Student: The target is an ABC transporter ATP-binding protein from Bacillota.

Target sequence: MTVANMKDVIKRFGNVQALDHVSFEIQEGEVLGLLGPNGAGKTTAIRALAGLIGSDSGEIMLFGEKQEVNNIRLKQHLGLITQEVTVFEELTAEENLRFFGGLYGVKGDKLRQRVKETLEFVGLSEHSKKAPGKFSGGMQRRLNIACALVHSPKLLFGAVDAS

Starting minibinder: GLSEKEVDELAEELAKKVESGESPQDIFENGRAAIKIAGRAKERGMTLEEFLRSIKERYKEKLSPEAYEKLEMYMKNAADIIENR

This is the structural model for those sequences.
Amino acid sequence: MTVANMKDVIKRFGNVQALDHVSFEIQEGEVLGLLGPNGAGKTTAIRALAGLIGSDSGEIMLFGEKQEVNNIRLKQHLGLITQEVTVFEELTAEENLRFFGGLYGVKGDKLRQRVKETLEFVGLSEHSKKAPGKFSGGMQRRLNIACALVHSPKLLFGAVDAS
Amino acid sequence: GLSEKEVDELAEELAKKVESGESPQDIFENGRAAIKIAGRAKERGMTLEEFLRSIKERYKEKLSPEAYEKLEMYMKNAADIIENR
């Protein structure tokens, strides 16, 4: 089942054409690697798929619906993992997950359950009440990934460049 | 802590960012700003309800409906975290 596609997508930033008739599909359960020369093209494609930027032409579809900039309904089904490990150092691991889960619409008992499940999934249950400032780099990366997963996304992007 | 002027500047910057669109890194920065703003409001003795009402009074008419909804989501989630500590 196709969960995402681009068809003939063009995106320009001034005189630079970051995407030039880019087309591809992503199937449910598939991992897609984007290859190409150095530059913003791969990151631009991910940002356009995620609705963070718009395209100049072409079509972007997610879950059978047209993607548009800042489509809040579609955003709730997406998880974005930044290349930089970014966590709220002043919040505990549990609080980090509650914040992101709530931001994407998970509430009440479901939020509590997802926070617990997600901490278990990334192996941080015993550290739930600790702030990540003292976590190892690997632990911080796992918390960062957990923040992208807590709302149960249907599609997860690994960002290469978050500039 | 932050002065009231610094908090106001941070809130205005957050409001501008939610209108212009967000990268993944912007989401983190916006959340961090919201946490600082809500934390300062609690230090001043504001309840969660008072804090969210002040945000609505200041920004609801100044921002597009979509931008205001994003701002409110950040502020409500930050306030909920601060309140439950």

All structures and binding effects here are predicted by a model, not measured in a laboratory.

What does S20T do? Binder Ser20 sits in a loop, with no steady target contact.

Tutor: Predicted binding is unchanged. Threonine makes no steady contact either, so the starting design remains the parent, our best so far.

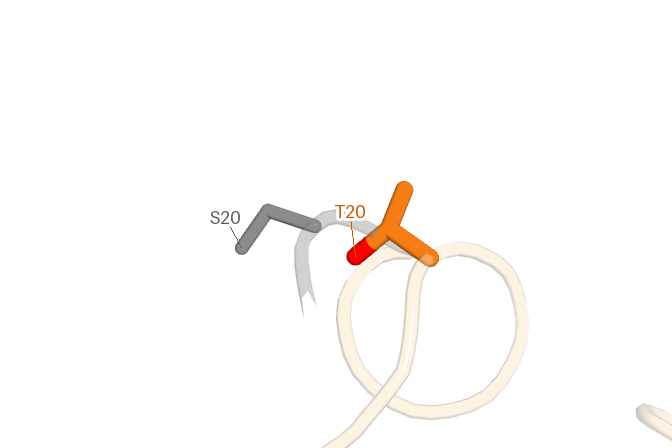
S20T, with no target residue in range; close-ups show old side chains in gray, new ones in orange and target residues in blue. The close-ups each come from a single predicted structure, whose polar contacts are dashed; only those that persist from model to model count as bonds in the text.

Student: And R32F+K70E? Arg32, in helix 2, rests on target Phe88 and forms a salt bridge with Glu90. Lys70, in helix 4, lies near the target's like-charged Lys75.

Tutor: This is a far poorer predicted binder, with no reliable pose. Phenylalanine may deprive target Glu90 of a polar partner, but either mutation could be responsible.

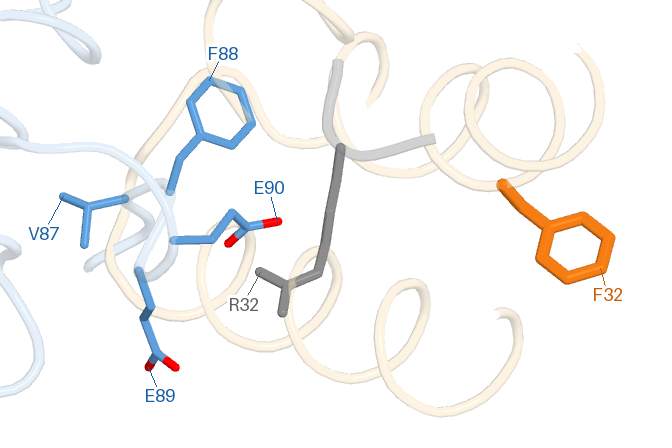
R32F beside target Phe88 and Glu90.

Student: What about F28Y+E69K? Phe28, in helix 2, lies against target Thr86, Val87 and Phe88; Glu69, in helix 4, has no steady contact.

Tutor: Predicted binding stays about level. Tyrosine keeps the same partners, suggesting either ring fits, and Lys69 remains uninvolved. Binder Gln25 loses its hydrogen bond to target Thr86. The parent stands.

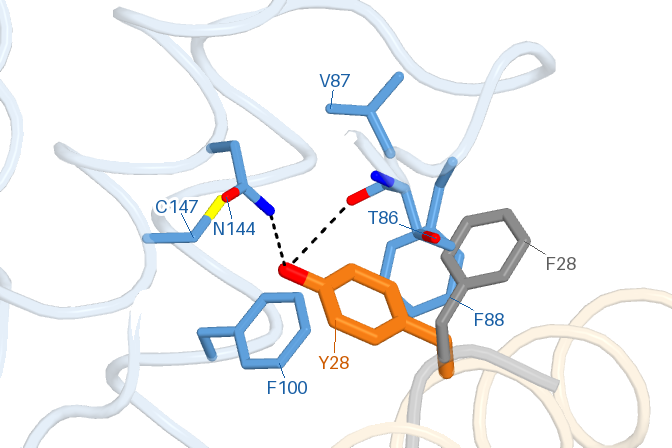
F28Y with target Thr86, Val87 and Phe88.

Student: E22R? This loop glutamate only grazes target Leu52 and Lys75.

Tutor: Expected affinity hardly moves, so it is not kept. Arginine reaches target Asn70, perhaps offsetting the loss of binder Pro24's contact with target Leu52 and Gln25's bond to target Thr86.

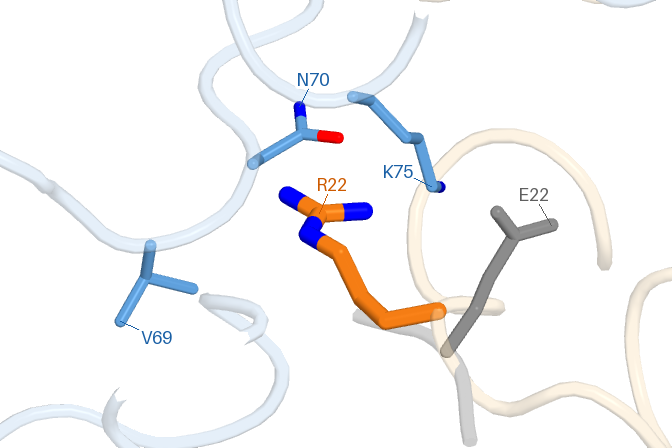
E22R near target Asn70 and Lys75.

Student: How about I27M+A78N? Ile27, in helix 2, meets target Phe100, and Ala78, in helix 4, brushes Phe99.

Tutor: The pair is predicted to diminish binding, and the placement becomes uncertain. A flexible methionine or polar asparagine may suit this aromatic patch poorly; the two cannot be separated.

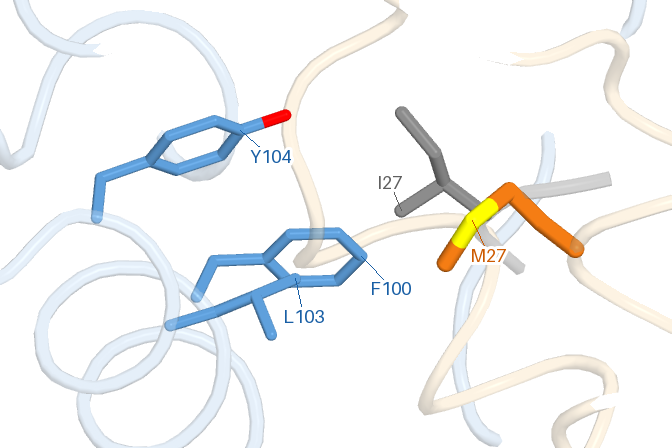
I27M with target Phe100, Leu103 and Tyr104.

Student: R85E? Arg85, the binder's last residue, hydrogen-bonds to target Glu90's backbone and forms a salt bridge with Glu95.

Tutor: Predicted binding is reduced, and no dependable pose emerges. Glutamate probably brings repulsion to an acidic spot where arginine supplied positive charge and hydrogen-bond donors.

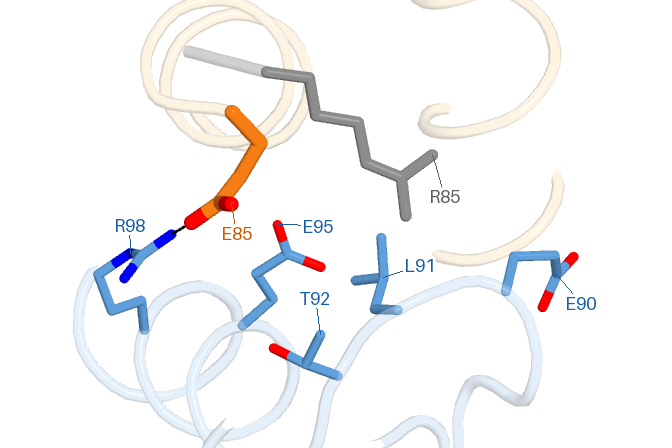
R85E near target Glu90 and Glu95.

Student: What of G39A+D80E? Neither Gly39, in helix 2, nor Asp80, in helix 4, steadily touches the target.

Tutor: This variant is predicted to bind better and becomes the parent. Contacts don't explain it: neither new residue engages the target, and binder Gln25's bond to target Thr86 disappears. Both replacements favor helices, so they may steady the fold.

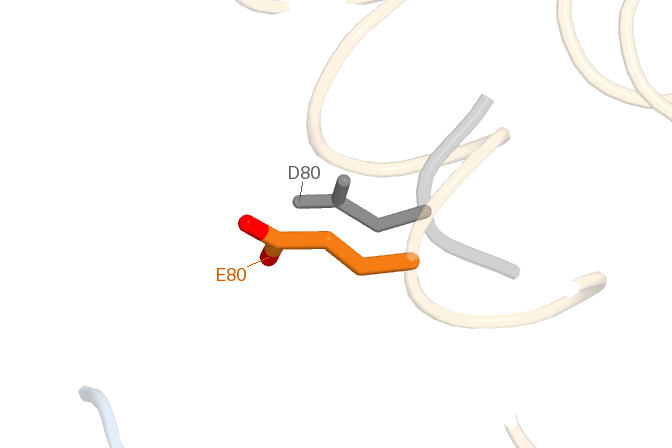
D80E, with no target residue close enough to draw.

Student: K76N+R85K? Lys76, in helix 4, is near the target's like-charged Lys107, while Arg85 holds target Glu90 and Glu95.

Tutor: It is expected to reduce affinity. Asn76 has no steady contact. Lys85 keeps the salt bridge to target Glu95 but loses the backbone bond to Glu90, and binder Arg32 stops packing against that glutamate. Charge alone may not replace arginine's branched tip, though Asn76 could contribute.

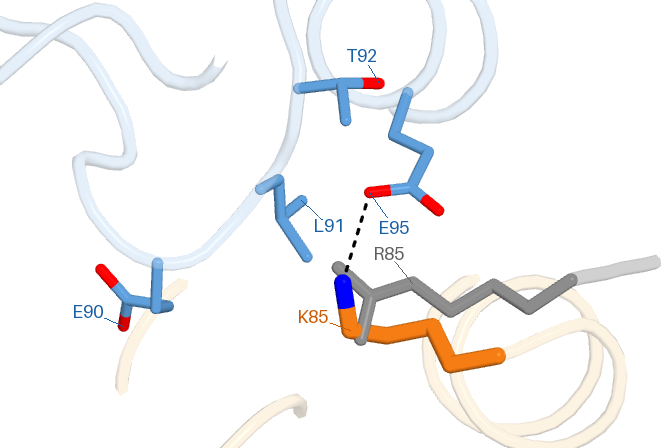
R85K with target Glu90 and Glu95.

Student: And G21D? This loop glycine just skims target Asn70.

Tutor: Predicted binding is essentially unchanged, and the parent stays. Aspartate only brushes target Asn70 and Lys75, probably too lightly to matter.

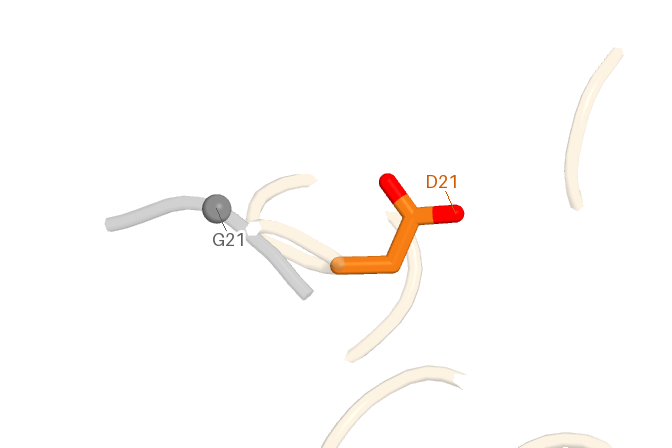
G21D, with no target residue drawn.

Student: F28Y+R32Q? Phe28 covers target Thr86, Val87 and Phe88, and Arg32 contacts Phe88 and salt-bridges to Glu90.

Tutor: Predicted binding is improved, giving a new parent. Tyr28 retains the ring's contacts. Gln32 still rests on target Phe88 and hydrogen-bonds to Glu90, so a neutral polar partner seems sufficient. Binder Pro24 and Gln25 now meet target Ala162, Gln25 through a backbone-to-backbone bond, and binder Lys76 is no longer near target Lys107. F28Y's earlier neutral showing points toward Gln32, but neither mutation appears alone.

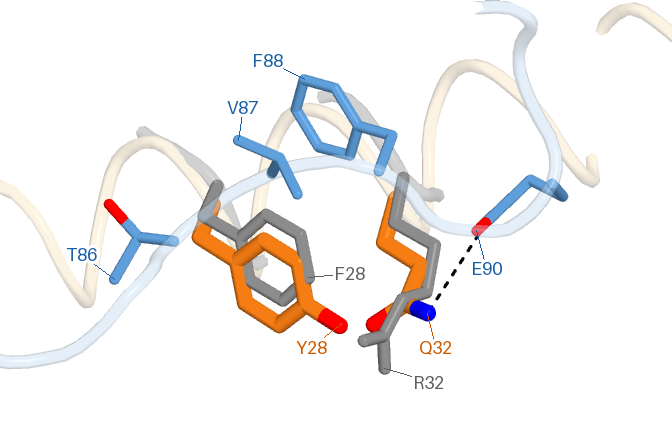
F28Y+R32Q with target Thr86, Val87, Phe88 and Glu90.

Student: What about R85F, replacing the arginine that links target Glu90 and Glu95?

Tutor: Predicted binding is sharply reduced, leaving no trustworthy pose. Phenylalanine offers neither charge nor a side-chain donor, which this site appears to need.

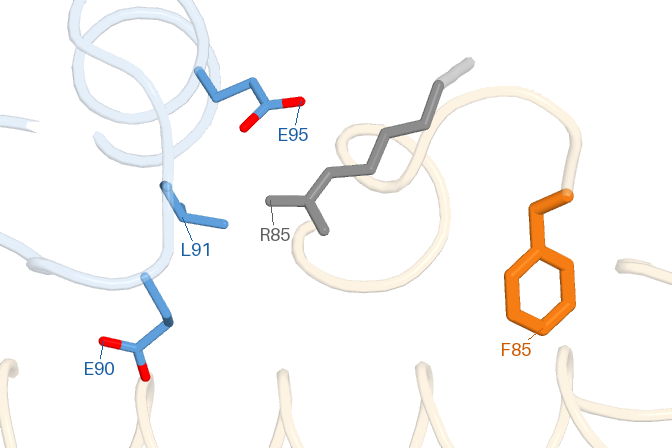
R85F near target Glu90, Leu91 and Glu95.

Student: I82Y? Ile82, in helix 4, makes no steady target contact.

Tutor: It is predicted to boost binding and is carried forward. Tyrosine lightly touches target Glu90 and Leu91, while binder Tyr74 loses contact with target Phe99. The larger ring may fill out the interface's edge, but such faint contacts explain little.

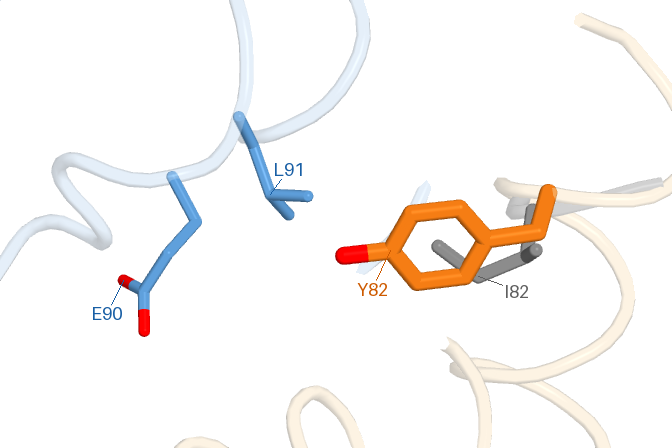
I82Y beside target Glu90 and Leu91.

Student: N30D? Asn30, in helix 2, also lacks a steady contact.

Tutor: The variant is predicted to bind worse. Aspartate stays off the target, but binder Ser23, Pro24 and Gln25 lose their hold on target Ala162. Binder Val18's backbone bonds to target Asn70, and binder Lys70 nears target Lys75. The added charge may shift this region indirectly.

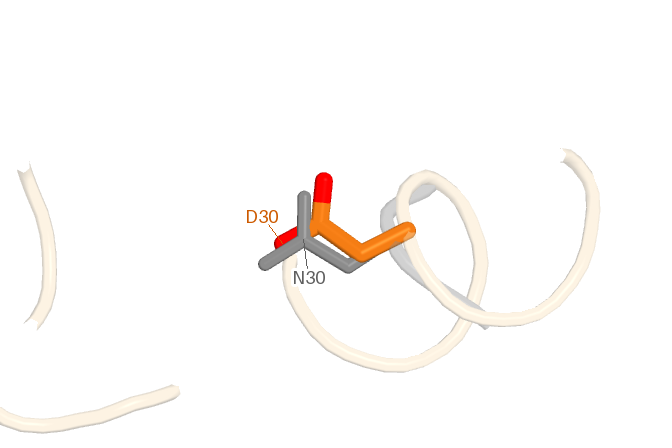
N30D, with no target residue within range.

Student: Q25A+I81M? Gln25, in helix 2, packs against target Ala162 and bonds to its backbone. Ile81, in helix 4, sits on target Glu95 and Phe99.

Tutor: Expected affinity is greatly reduced. Met81 keeps those partners and adds target Arg98, but Ala25 disengages and binder Ser23 loses its bond to target Ala162. Losing that anchor is a plausible cause, though methionine may share the blame.

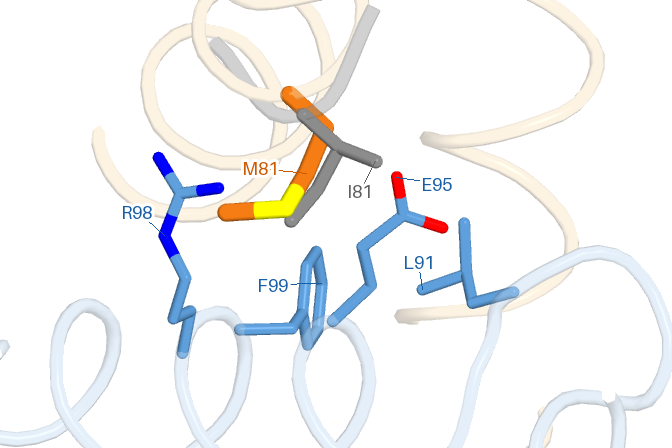
I81M with target Glu95, Arg98 and Phe99.

Student: A78V+R85Y? Ala78 grazes target Phe99, and Arg85 still ties together target Glu90 and Glu95.

Tutor: It is a poorer predicted binder. Val78 packs against target Phe99, which also gains contacts with binder Tyr74 and Asn77. Tyr85 touches and hydrogen-bonds to target Glu95, but the salt bridge and the Glu90 backbone bond are gone. That loss probably outweighs the extra packing.

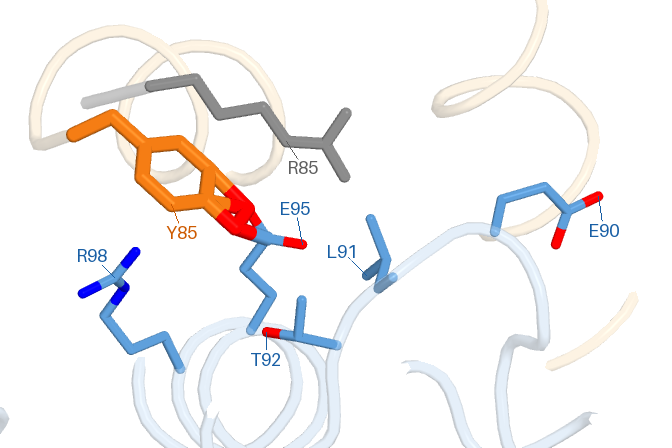
R85Y with target Glu90 and Glu95.

Student: How about P24I+G31F, both in helix 2? Pro24 nestles against target Leu52, Thr82 and Ala162; Gly31 barely reaches Phe88 and Phe99.

Tutor: This is predicted to bind much worse. The binder sits differently, with neither new residue in steady contact. Proline's compact ring may be hard to replace, or position 31 may lack room for phenylalanine.

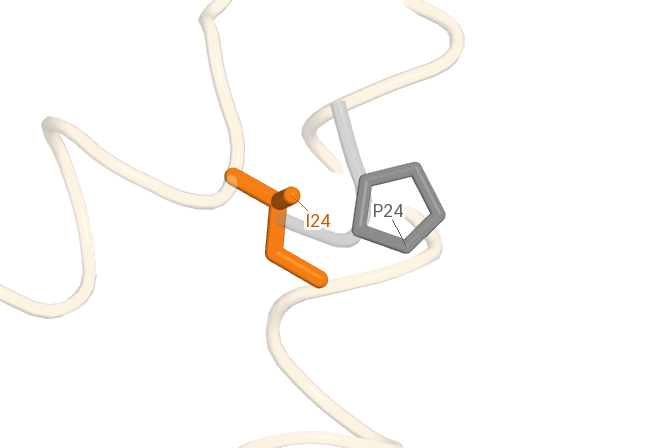
P24I, with no target residue near enough to show.

Student: Q25T+N77M? Gln25 holds target Ala162, and Asn77, in helix 4, lies on target Phe99 and Gly102.

Tutor: Predicted binding is reduced. Met77 keeps both contacts and binder Tyr74 regains target Phe99. However, binder residues 23 to 25 all release target Ala162, and binder Glu22 loses a salt bridge to target Lys75. As with Ala25, glutamine's absence may loosen this stretch, although neither replacement appears alone.

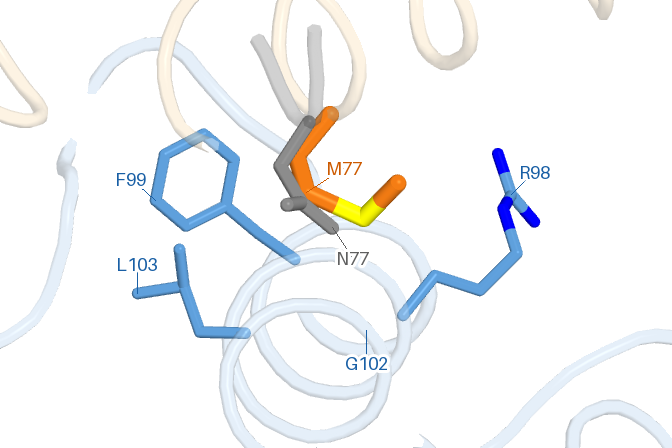
N77M with target Phe99 and Gly102.

Student: And S23N+G31Q? Ser23, in the loop before helix 2, hydrogen-bonds to target Ala162's backbone, while Gly31 skims target Phe88 and Phe99.

Tutor: The pair is expected to reduce affinity. The pose changes, and neither replacement makes steady contact. Both variants that enlarge Gly31 move the binder, suggesting crowding, though losing serine's bond could also matter.

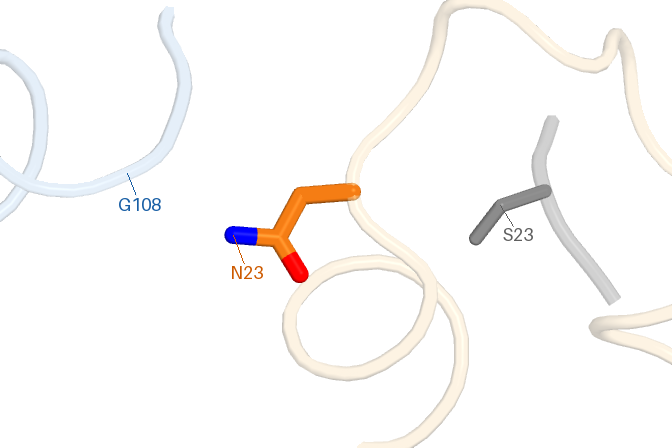
S23N near target Gly108.

Student: Which design is best overall?

Tutor: The one carrying F28Y+R32Q+G39A+D80E+I82Y. It is a far better predicted binder than the start, with a confidently modelled interface.

Final sequence: GLSEKEVDELAEELAKKVESGESPQDIYENGQAAIKIAARAKERGMTLEEFLRSIKERYKEKLSPEAYEKLEMYMKNAAEIYENR

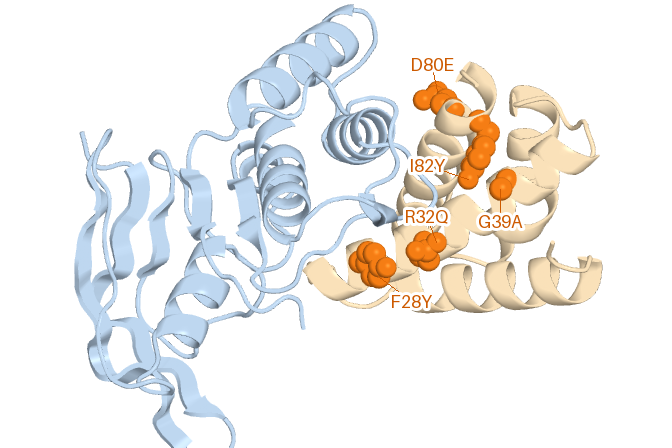
The final complex, with the target pale blue, the binder pale orange and the mutated side chains as orange spheres.

Student: What does this target want from a binder?

Tutor: The predictions favor a nonpolar core with polar anchors. Binder position 28 takes an aromatic ring against target Thr86, Val87 and Phe88. Binder Ile35 and Ile81 cover target Phe99, with Asn77 alongside, while binder Met73 and Tyr74 cover target Leu103.

The clearest preference is arginine at 85, reaching both target Glu90's backbone and Glu95. Position 32 suits a polar partner for target Glu90, such as glutamine. Binder Ser23, Pro24 and Gln25 hold target Ala162, and binder Glu22 pairs with target Lys75. At the margins, the models favor Tyr82 and the Ala39 and Glu80 pair.

They argue against acidic or aromatic residues at 85 and aspartate at 30. Less certainly, since those mutations came in pairs, they disfavor lysine at 85, bulk at 31 and replacing residues 23 to 25.